Scientist: The target is the Drosophila melanogaster Ragulator complex protein LAMTOR3 homolog: MSDDIKKYLDGLLQKVSGLYVIQITDRDGVPLLRVSQEKNVDFALMPSFIPTFTTACDQASKLGLGRNKTIISMYSNYQVVQMNKLPLILTFVGAENCNTGHILALEHQVDGYLEDIKQAVTEA

The starting design is a 63-residue minibinder: PTKEERVSSEIFDLFEEPAIKAPGPNSEDKKLKVLILIFEKGEFIYIIIVQDGIVTIEKKLKN

A model of the two together, with the target as the first chain:
């Protein structure tokens, strides 16, 4: 896993106004990559959101609507967008007024690096 | 309540709990306002929106 991927993700943070964090974890919530622009977006929120996302996807699968791909949680001061890219989980944290559609579009730009990240996890 | 409403409301509650416990200046600023679930099945996208205790379900073509 190289500084090139981190530099690329940092670039994505700069492209979307109000985007604070991009984090990639495995299915157990182990952090693989994290880039951030705002220290006040708290680590306490991020660890809790991974087990919650996994539980929510499992419950949502019971609806028969296919696999839950994305969960967007909009709070008073920020929003969290989480995407199911198993065995990886993508998490984006942005300002409450950050453009959610721009965040959703980042999935395609991260997709190009996901195979490299998956290989690094399996070899580590 | 329908199965969709029940399950979606339970998921909403799951996401409310972590935010309430986070440190910060005001617990009201950490309340979950909107939860959106996006599914893909075949040619369709399903969007469930939970806001103000109301569950809305939309079905759209991917194309």
């Amino acid at each position: 896993m190289s500084d090139d991927i981190k530099k690329y993700l940092d670039g994505l943070l700069q492209k979307v106004s109000g985007l604070y964090v991009i984090q990639i974890t495995d299915r157990d919530g182990v952090p693989l990559l994290r880039v951030s622009q705002e220290k006040n977006v708290d680590f306490a929120l991020m660890p809790s959101f991974i087990p919650t996302f996994t539980t929510a996807c499992d419950q949502a699968s019971k609806l028969g609507l296919g696999r839950n791909k994305t969960i967007i949680s909009m709070y008073s001061n920020y929003q969290v967008v989480q995407m199911n890219k198993l065995p990886l989980i993508l998490t984006f944290v942005g300002a409450e007024n950050c453009n959610t559609g721009h965040i959703l579009a980042l999935e395609h730009q991260v997709d190009g690096y996901l195979e490299d990240i998956k290989q690094a996890v399996t070899e580590a | 309540p329908t199965k969709e409403e029940r399950v979606s409301s339970e998921i909403f509650d799951l996401f409310e709990e972590p935010a309430i416990k986070a440190p910060g200046p005001n617990s009201e600023d950490k309340k979950l306002k909107v939860l959106i679930l996006i599914f893909e099945k075949g040619e369709f996208i399903y969007i469930i929106i939970v806001q103000d205790g109301i569950v809305t379900i939309e079905k759209k073509l991917k194309n």

Where do they meet?

Colleague: All structures and outcomes here are computed predictions, with no measurement behind them. The binder's first helix lies along the target's helical stretch from S48 to L63. Its first strand pairs with the target's strand from K69 to M74, and the loop between them reaches target S76 and N77.

Scientist: I need a binder at least as good as the start. Does F15Y clear that bar?

Colleague: Yes, it is predicted to surpass it slightly. In the binder's helix, F15 rests against target F49, T52, A56 and I71. Tyrosine keeps I71 and a backbone hydrogen bond to target Y75, reaches target S73, and hydrogen-bonds to target Q82. A polar partner for the hydroxyl may explain the small gain. This design becomes the template, the best so far, on which further substitutions are made.

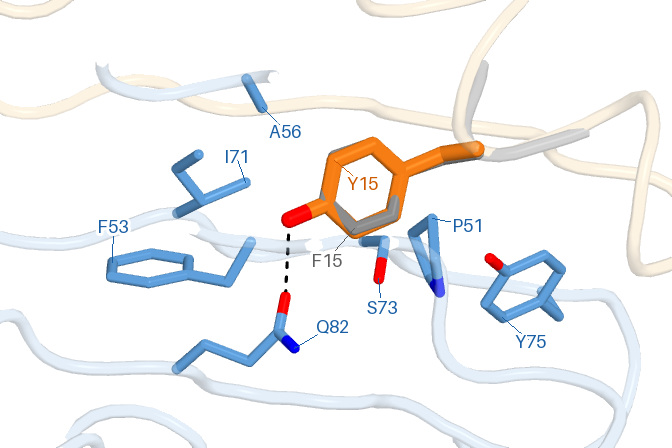
F15Y near target I71, S73 and Q82, with the old side chain gray, the new one orange and target residues blue. Throughout, dashed lines are the polar contacts of just the one model drawn; a bond that most other predictions lack is treated as absent in the text.

Scientist: What does Y15L do to binding strength?

Colleague: Predicted binding strength decreases. Leucine keeps the backbone bond to target Y75 but loses the contacts with target I71, S73 and Q82. It probably lacks the reach and broad face that let an aromatic ring fill this space. The template keeps Y15.

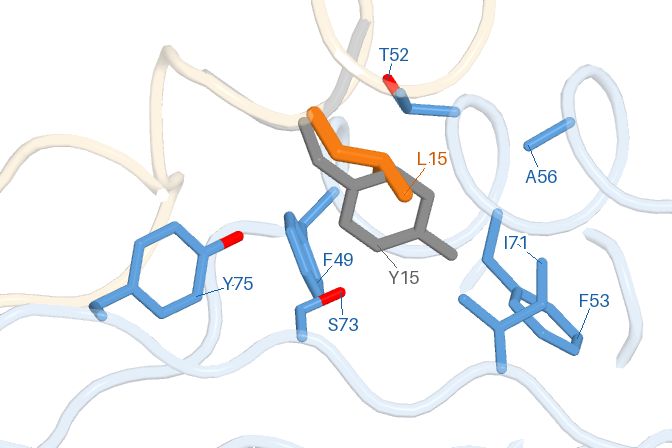
Y15L among target F49, I71, S73 and Y75.

Scientist: Would A19Y tighten or loosen the grip on the target?

Colleague: Neither, by prediction. In the template's helix, A19 already touches target F49 and Y75. Tyrosine adds target M46, while binder Y15 stops packing against target Q82. The larger side chain fits without evident benefit, so A19 stays.

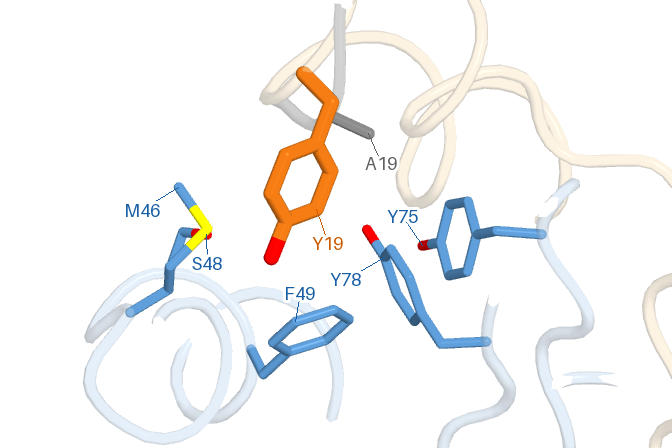
A19Y beside target M46, F49 and Y75.

Scientist: Is F39Q at least as good as the template?

Colleague: Yes, it is predicted to match it. On the binder's first strand, F39 lies against target A60, L65 and N68. Glutamine gives up L65 but hydrogen-bonds to target N68 and the backbone of target A60 and G66. Those bonds may compensate for the missing ring. The template is unchanged.

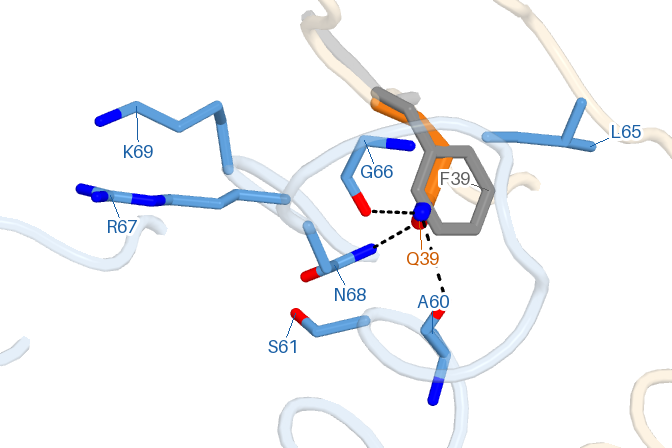
F39Q near target A60, L65, G66 and N68.

Scientist: How do P18A and I57L together affect binding?

Colleague: Computed binding strength increases slightly. In the binder's helix, P18 only grazes target S48 and F49. Alanine settles against both and target T52, with a backbone hydrogen bond to S48. It also restores the backbone NH that proline lacks, which generally suits a helix. On the binder's third strand, I57 has no lasting target contact, and leucine just brushes target L65. The contacts point toward P18A, but neither substitution is tested alone. Both enter the template.

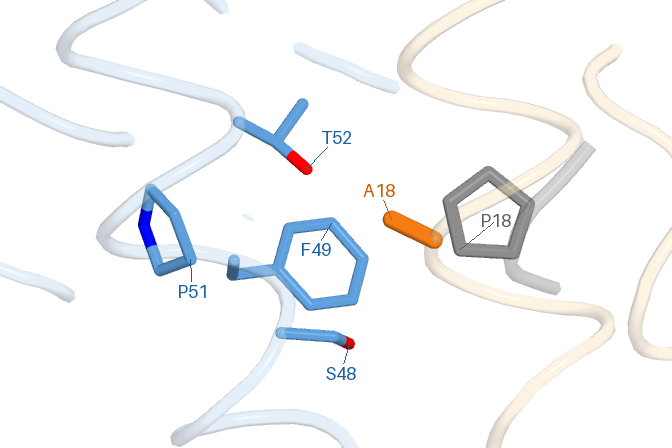
P18A beside target S48, F49 and T52.

Scientist: Would Y15F with A22E tighten or loosen the grip?

Colleague: Neither is expected. Phenylalanine loses the hydrogen bond to target Q82 but retains the ring's packing and adds target A56. Further along the binder's helix, A22 touches target L45, whereas glutamate meets target M46 and F49 and hydrogen-bonds to target S48. The effects could be small or could cancel. Neither substitution is kept.

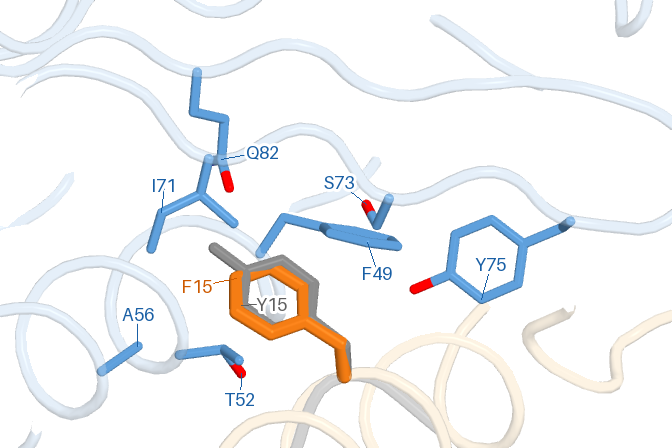
Y15F among target F49, A56, I71 and Q82.

Scientist: Does a design with E40Q and K41H measure up to the template?

Colleague: Yes, it draws level in the predictions. Both positions are on the binder's first strand. Glutamine replaces the salt bridge to target K69 with a hydrogen bond and preserves backbone pairing with target R67. Histidine stays against target L65 and G66 but loses lysine's bond to the backbone of target G64. These charges seem dispensable, though the template retains them.

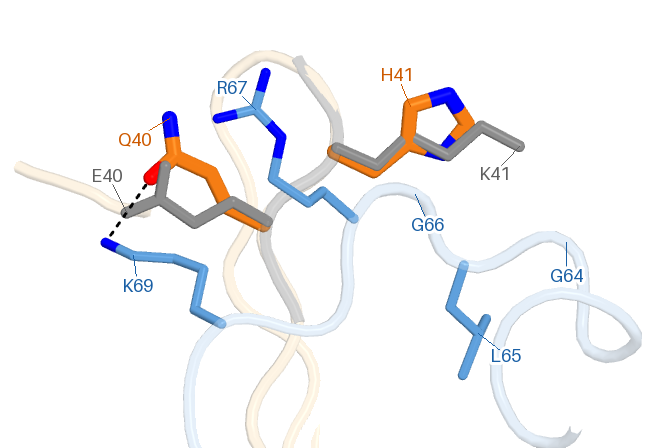
E40Q and K41H near target G64, L65, R67 and K69.

Scientist: What is the impact of K33L together with K41H?

Colleague: Modelled binding strength decreases slightly. At the start of the binder's strand, leucine keeps lysine's backbone pairing with target M74 and its contacts with target Y75 and S76. Histidine again loses the bond to target G64, and binder D29 loses one to target N77. Since K41H is tolerated alongside E40Q, K33L is the likelier cause, but it isn't isolated and its own contacts don't explain the drop. The template stands.

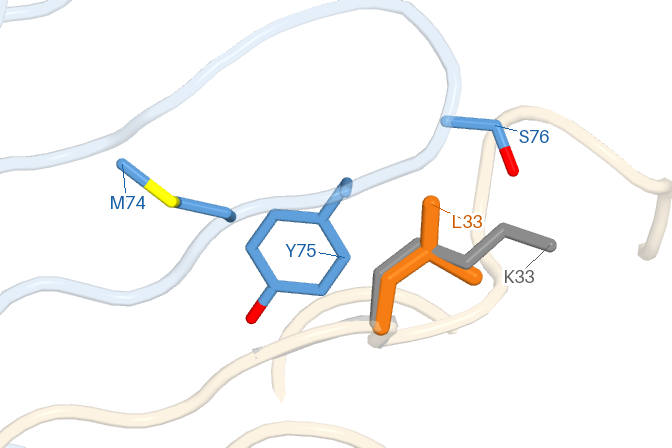
K33L beside target M74, Y75 and S76.

Scientist: Would L14Q with P23F make the grip tighter or looser?

Colleague: Tighter, the predictions say. Binder L14 leans on target T55, while glutamine instead hydrogen-bonds to target Q59. Near the end of the binder's helix, P23 touches target A44, while phenylalanine reaches target L45, Y75 and Y78. Those nonpolar and aromatic neighbors plausibly suit a ring, although the gain belongs to the pair. Both substitutions join the template.

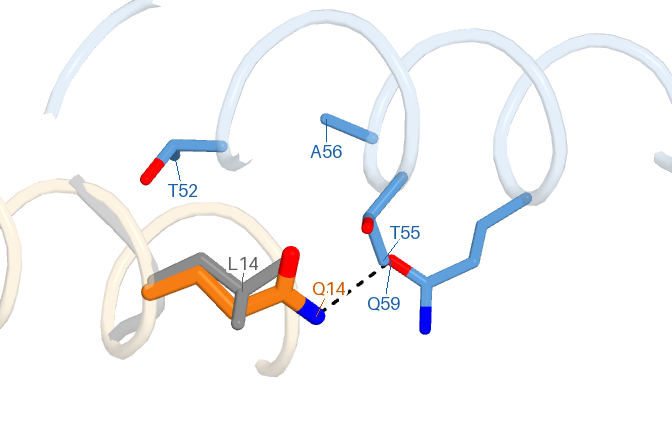
L14Q near target T55 and Q59.

Scientist: Does A22E alone hold its own against this template?

Colleague: Yes, predicted binding is about equal. Alanine touches target L45 and F49. Glutamate extends along target M46 to F49 and hydrogen-bonds to S48, while binder A18 loses its backbone bond to that same serine. This looks like an even exchange, and A22 stays.

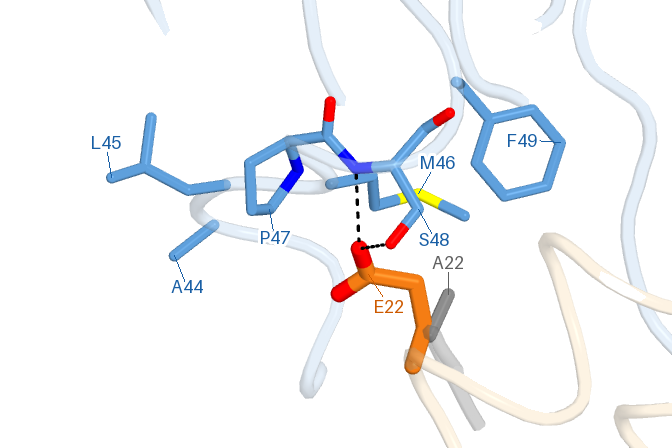
A22E beside target L45, M46, S48 and F49.

Scientist: How does binding respond to Q14N with A22F?

Colleague: It is predicted to weaken. Asparagine, a carbon shorter than glutamine, loses the hydrogen bond to target Q59 and only skims the target's helix. Phenylalanine at binder position 22 keeps target L45 but trades target F49 for A44. Binder I11 also loses touch with target A60. Shorter reach, added bulk or both could be responsible. Neither substitution goes forward.

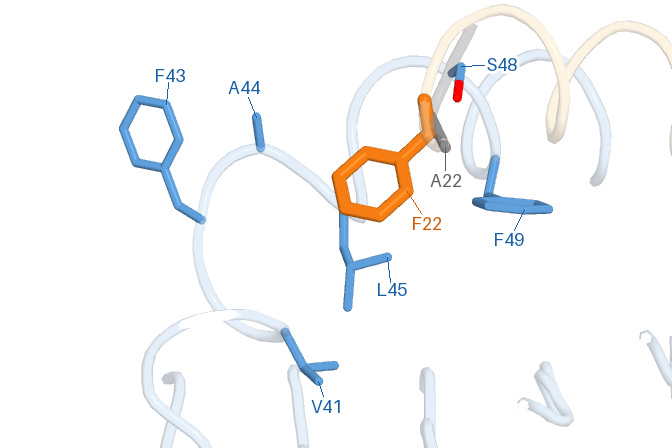
A22F near target A44, L45 and F49.

Scientist: Would Y15F by itself tighten or loosen the hold?

Colleague: Likely neither, as modelled. The bond to target Q82 disappears, but the ring still sits against target F49, T52, I71 and S73, and adds target F53. Despite tyrosine's slight earlier advantage, the ring seems to matter more than the hydroxyl in this template, which keeps Y15.

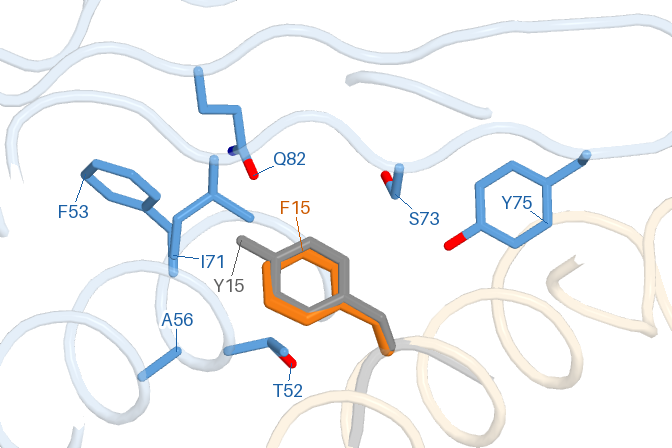
Y15F among target F53, I71, S73 and Q82.

Scientist: Does F39H meet the template's standard?

Colleague: Yes, it is computed to match it. Histidine preserves phenylalanine's contacts with target A60, L65, R67 and N68, and adds a hydrogen bond to the backbone of target G66. As with glutamine, accessible target backbone probably lets a polar side chain fit here. F39 remains.

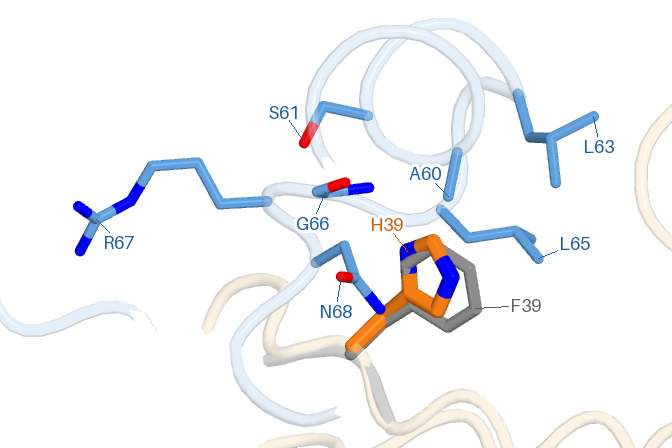
F39H near target A60, L65, G66 and N68.

Scientist: What effect does E4I have when paired with Y15F?

Colleague: Predicted binding strength is essentially unaffected. Early in the binder's helix, E4 hardly reaches target L63, whereas isoleucine rests against it. F15 again exchanges the bond to target Q82 for contact with target F53. The extra nonpolar contact brings no clear advantage, so the template stays.

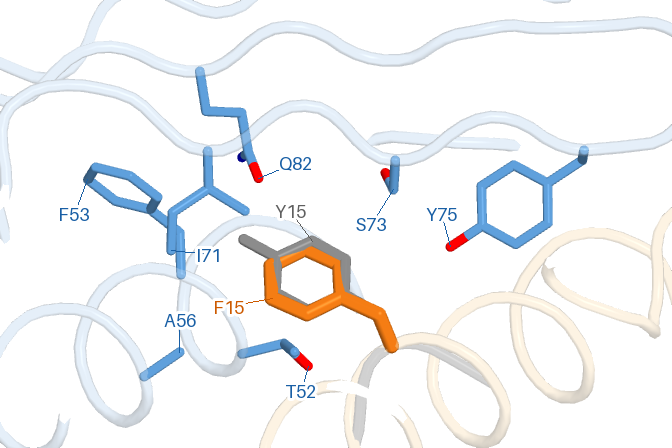
Y15F beside target T52, F53 and Q82.

Scientist: Would Y15F with A18V strengthen or relax the grip?

Colleague: Neither, going by the predictions. F15 loses target Q82 and F49 and gains target F53. Valine at binder position 18 still touches target S48 and F49, but lacks alanine's backbone bond to S48 and its contact with target T52. A slightly larger side chain appears tolerable there. Neither change is adopted.

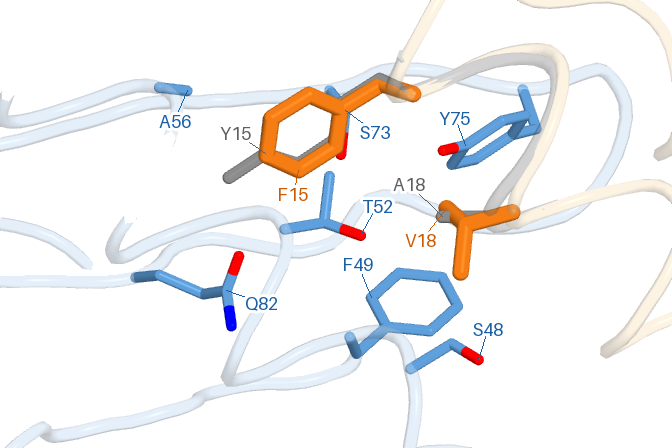
Y15F and A18V near target S48, F49, T52 and Q82.

Scientist: Does V7T with K41Y clear the bar?

Colleague: Yes, it is expected to equal the template. Threonine resembles valine in shape and keeps the binder's helix against target Q59 and L63. Tyrosine, like histidine before it, retains target L65 and G66 without lysine's bond to target G64. Binder E40 also gains a salt bridge to target R67. Preserved packing may explain the tie, and the template is unchanged.

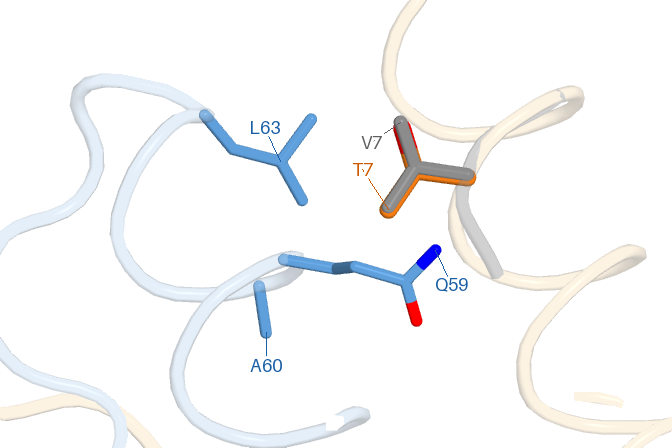
V7T beside target Q59, A60 and L63.

Scientist: What happens to binding strength with E4I and Q14L?

Colleague: It stays about the same in the predictions. Isoleucine here only brushes target L63 and L65, little more than glutamate does. Leucine gives up the bond to target Q59 and returns to target T55. That hints that P23F supplies much of the earlier joint gain, though E4I could be masking a loss. The template keeps E4 and Q14.

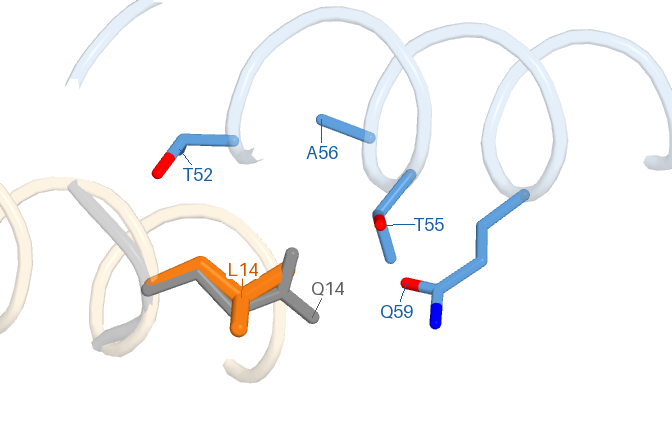
Q14L near target T55 and Q59.

Scientist: Would I11W tighten or loosen the grip?

Colleague: Neither is predicted. In the binder's helix, I11 sits against target A56 and A60. Tryptophan keeps both, reaches target L65 and hydrogen-bonds to target Q59. Meanwhile binder K3 loses target K62 and L63, and binder V7 loses target Q59. The large ring may gain contact at its neighbors' expense. I11 stays.

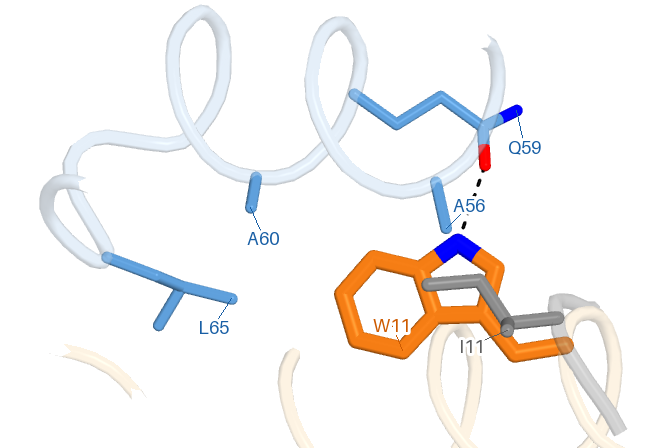
I11W among target A56, Q59, A60 and L65.

Scientist: Which design is best overall?

Colleague: The one carrying L14Q, F15Y, P18A, P23F and I57L. It is predicted to bind far better than the start, with a confidently modelled interface. Its sequence is: PTKEERVSSEIFDQYEEAAIKAFGPNSEDKKLKVLILIFEKGEFIYIIIVQDGIVTLEKKLKN

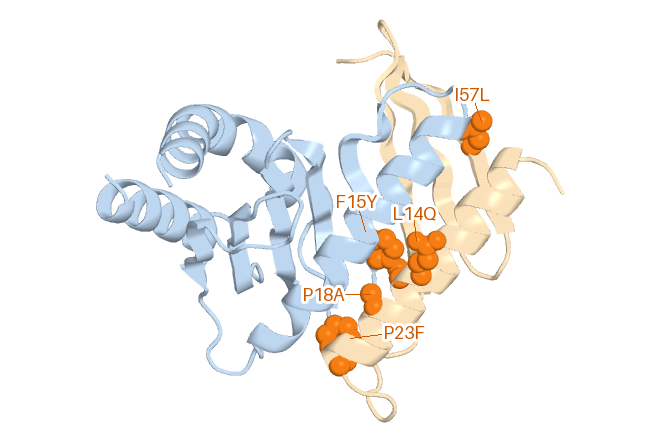
The whole final complex, with the target pale blue, the binder pale orange and side chains that differ from the start as orange spheres.

Scientist: So what does this target want from a binder?

Colleague: The predictions favor a strand, binder positions 33 to 40, paired by its backbone with target R67 to M74, and a helix covering the adjoining surface. On that helix, the clearest preference is an aromatic ring at position 15, tyrosine or phenylalanine, facing target I71 and S73. Alanine at binder position 18 and phenylalanine at 23 are favored over prolines, with the ring against target L45, Y75 and Y78, although both lessons come from paired substitutions.

Binder position 14 appears to accept glutamine or leucine, and 39 takes phenylalanine or a polar side chain that bonds to target backbone. Modest side chains suffice at binder positions 7, 11, 19 and 22, where added contacts need not improve predicted binding. The predictions argue against leucine at 15, against Q14N combined with A22F and, more mildly, against K33L combined with K41H.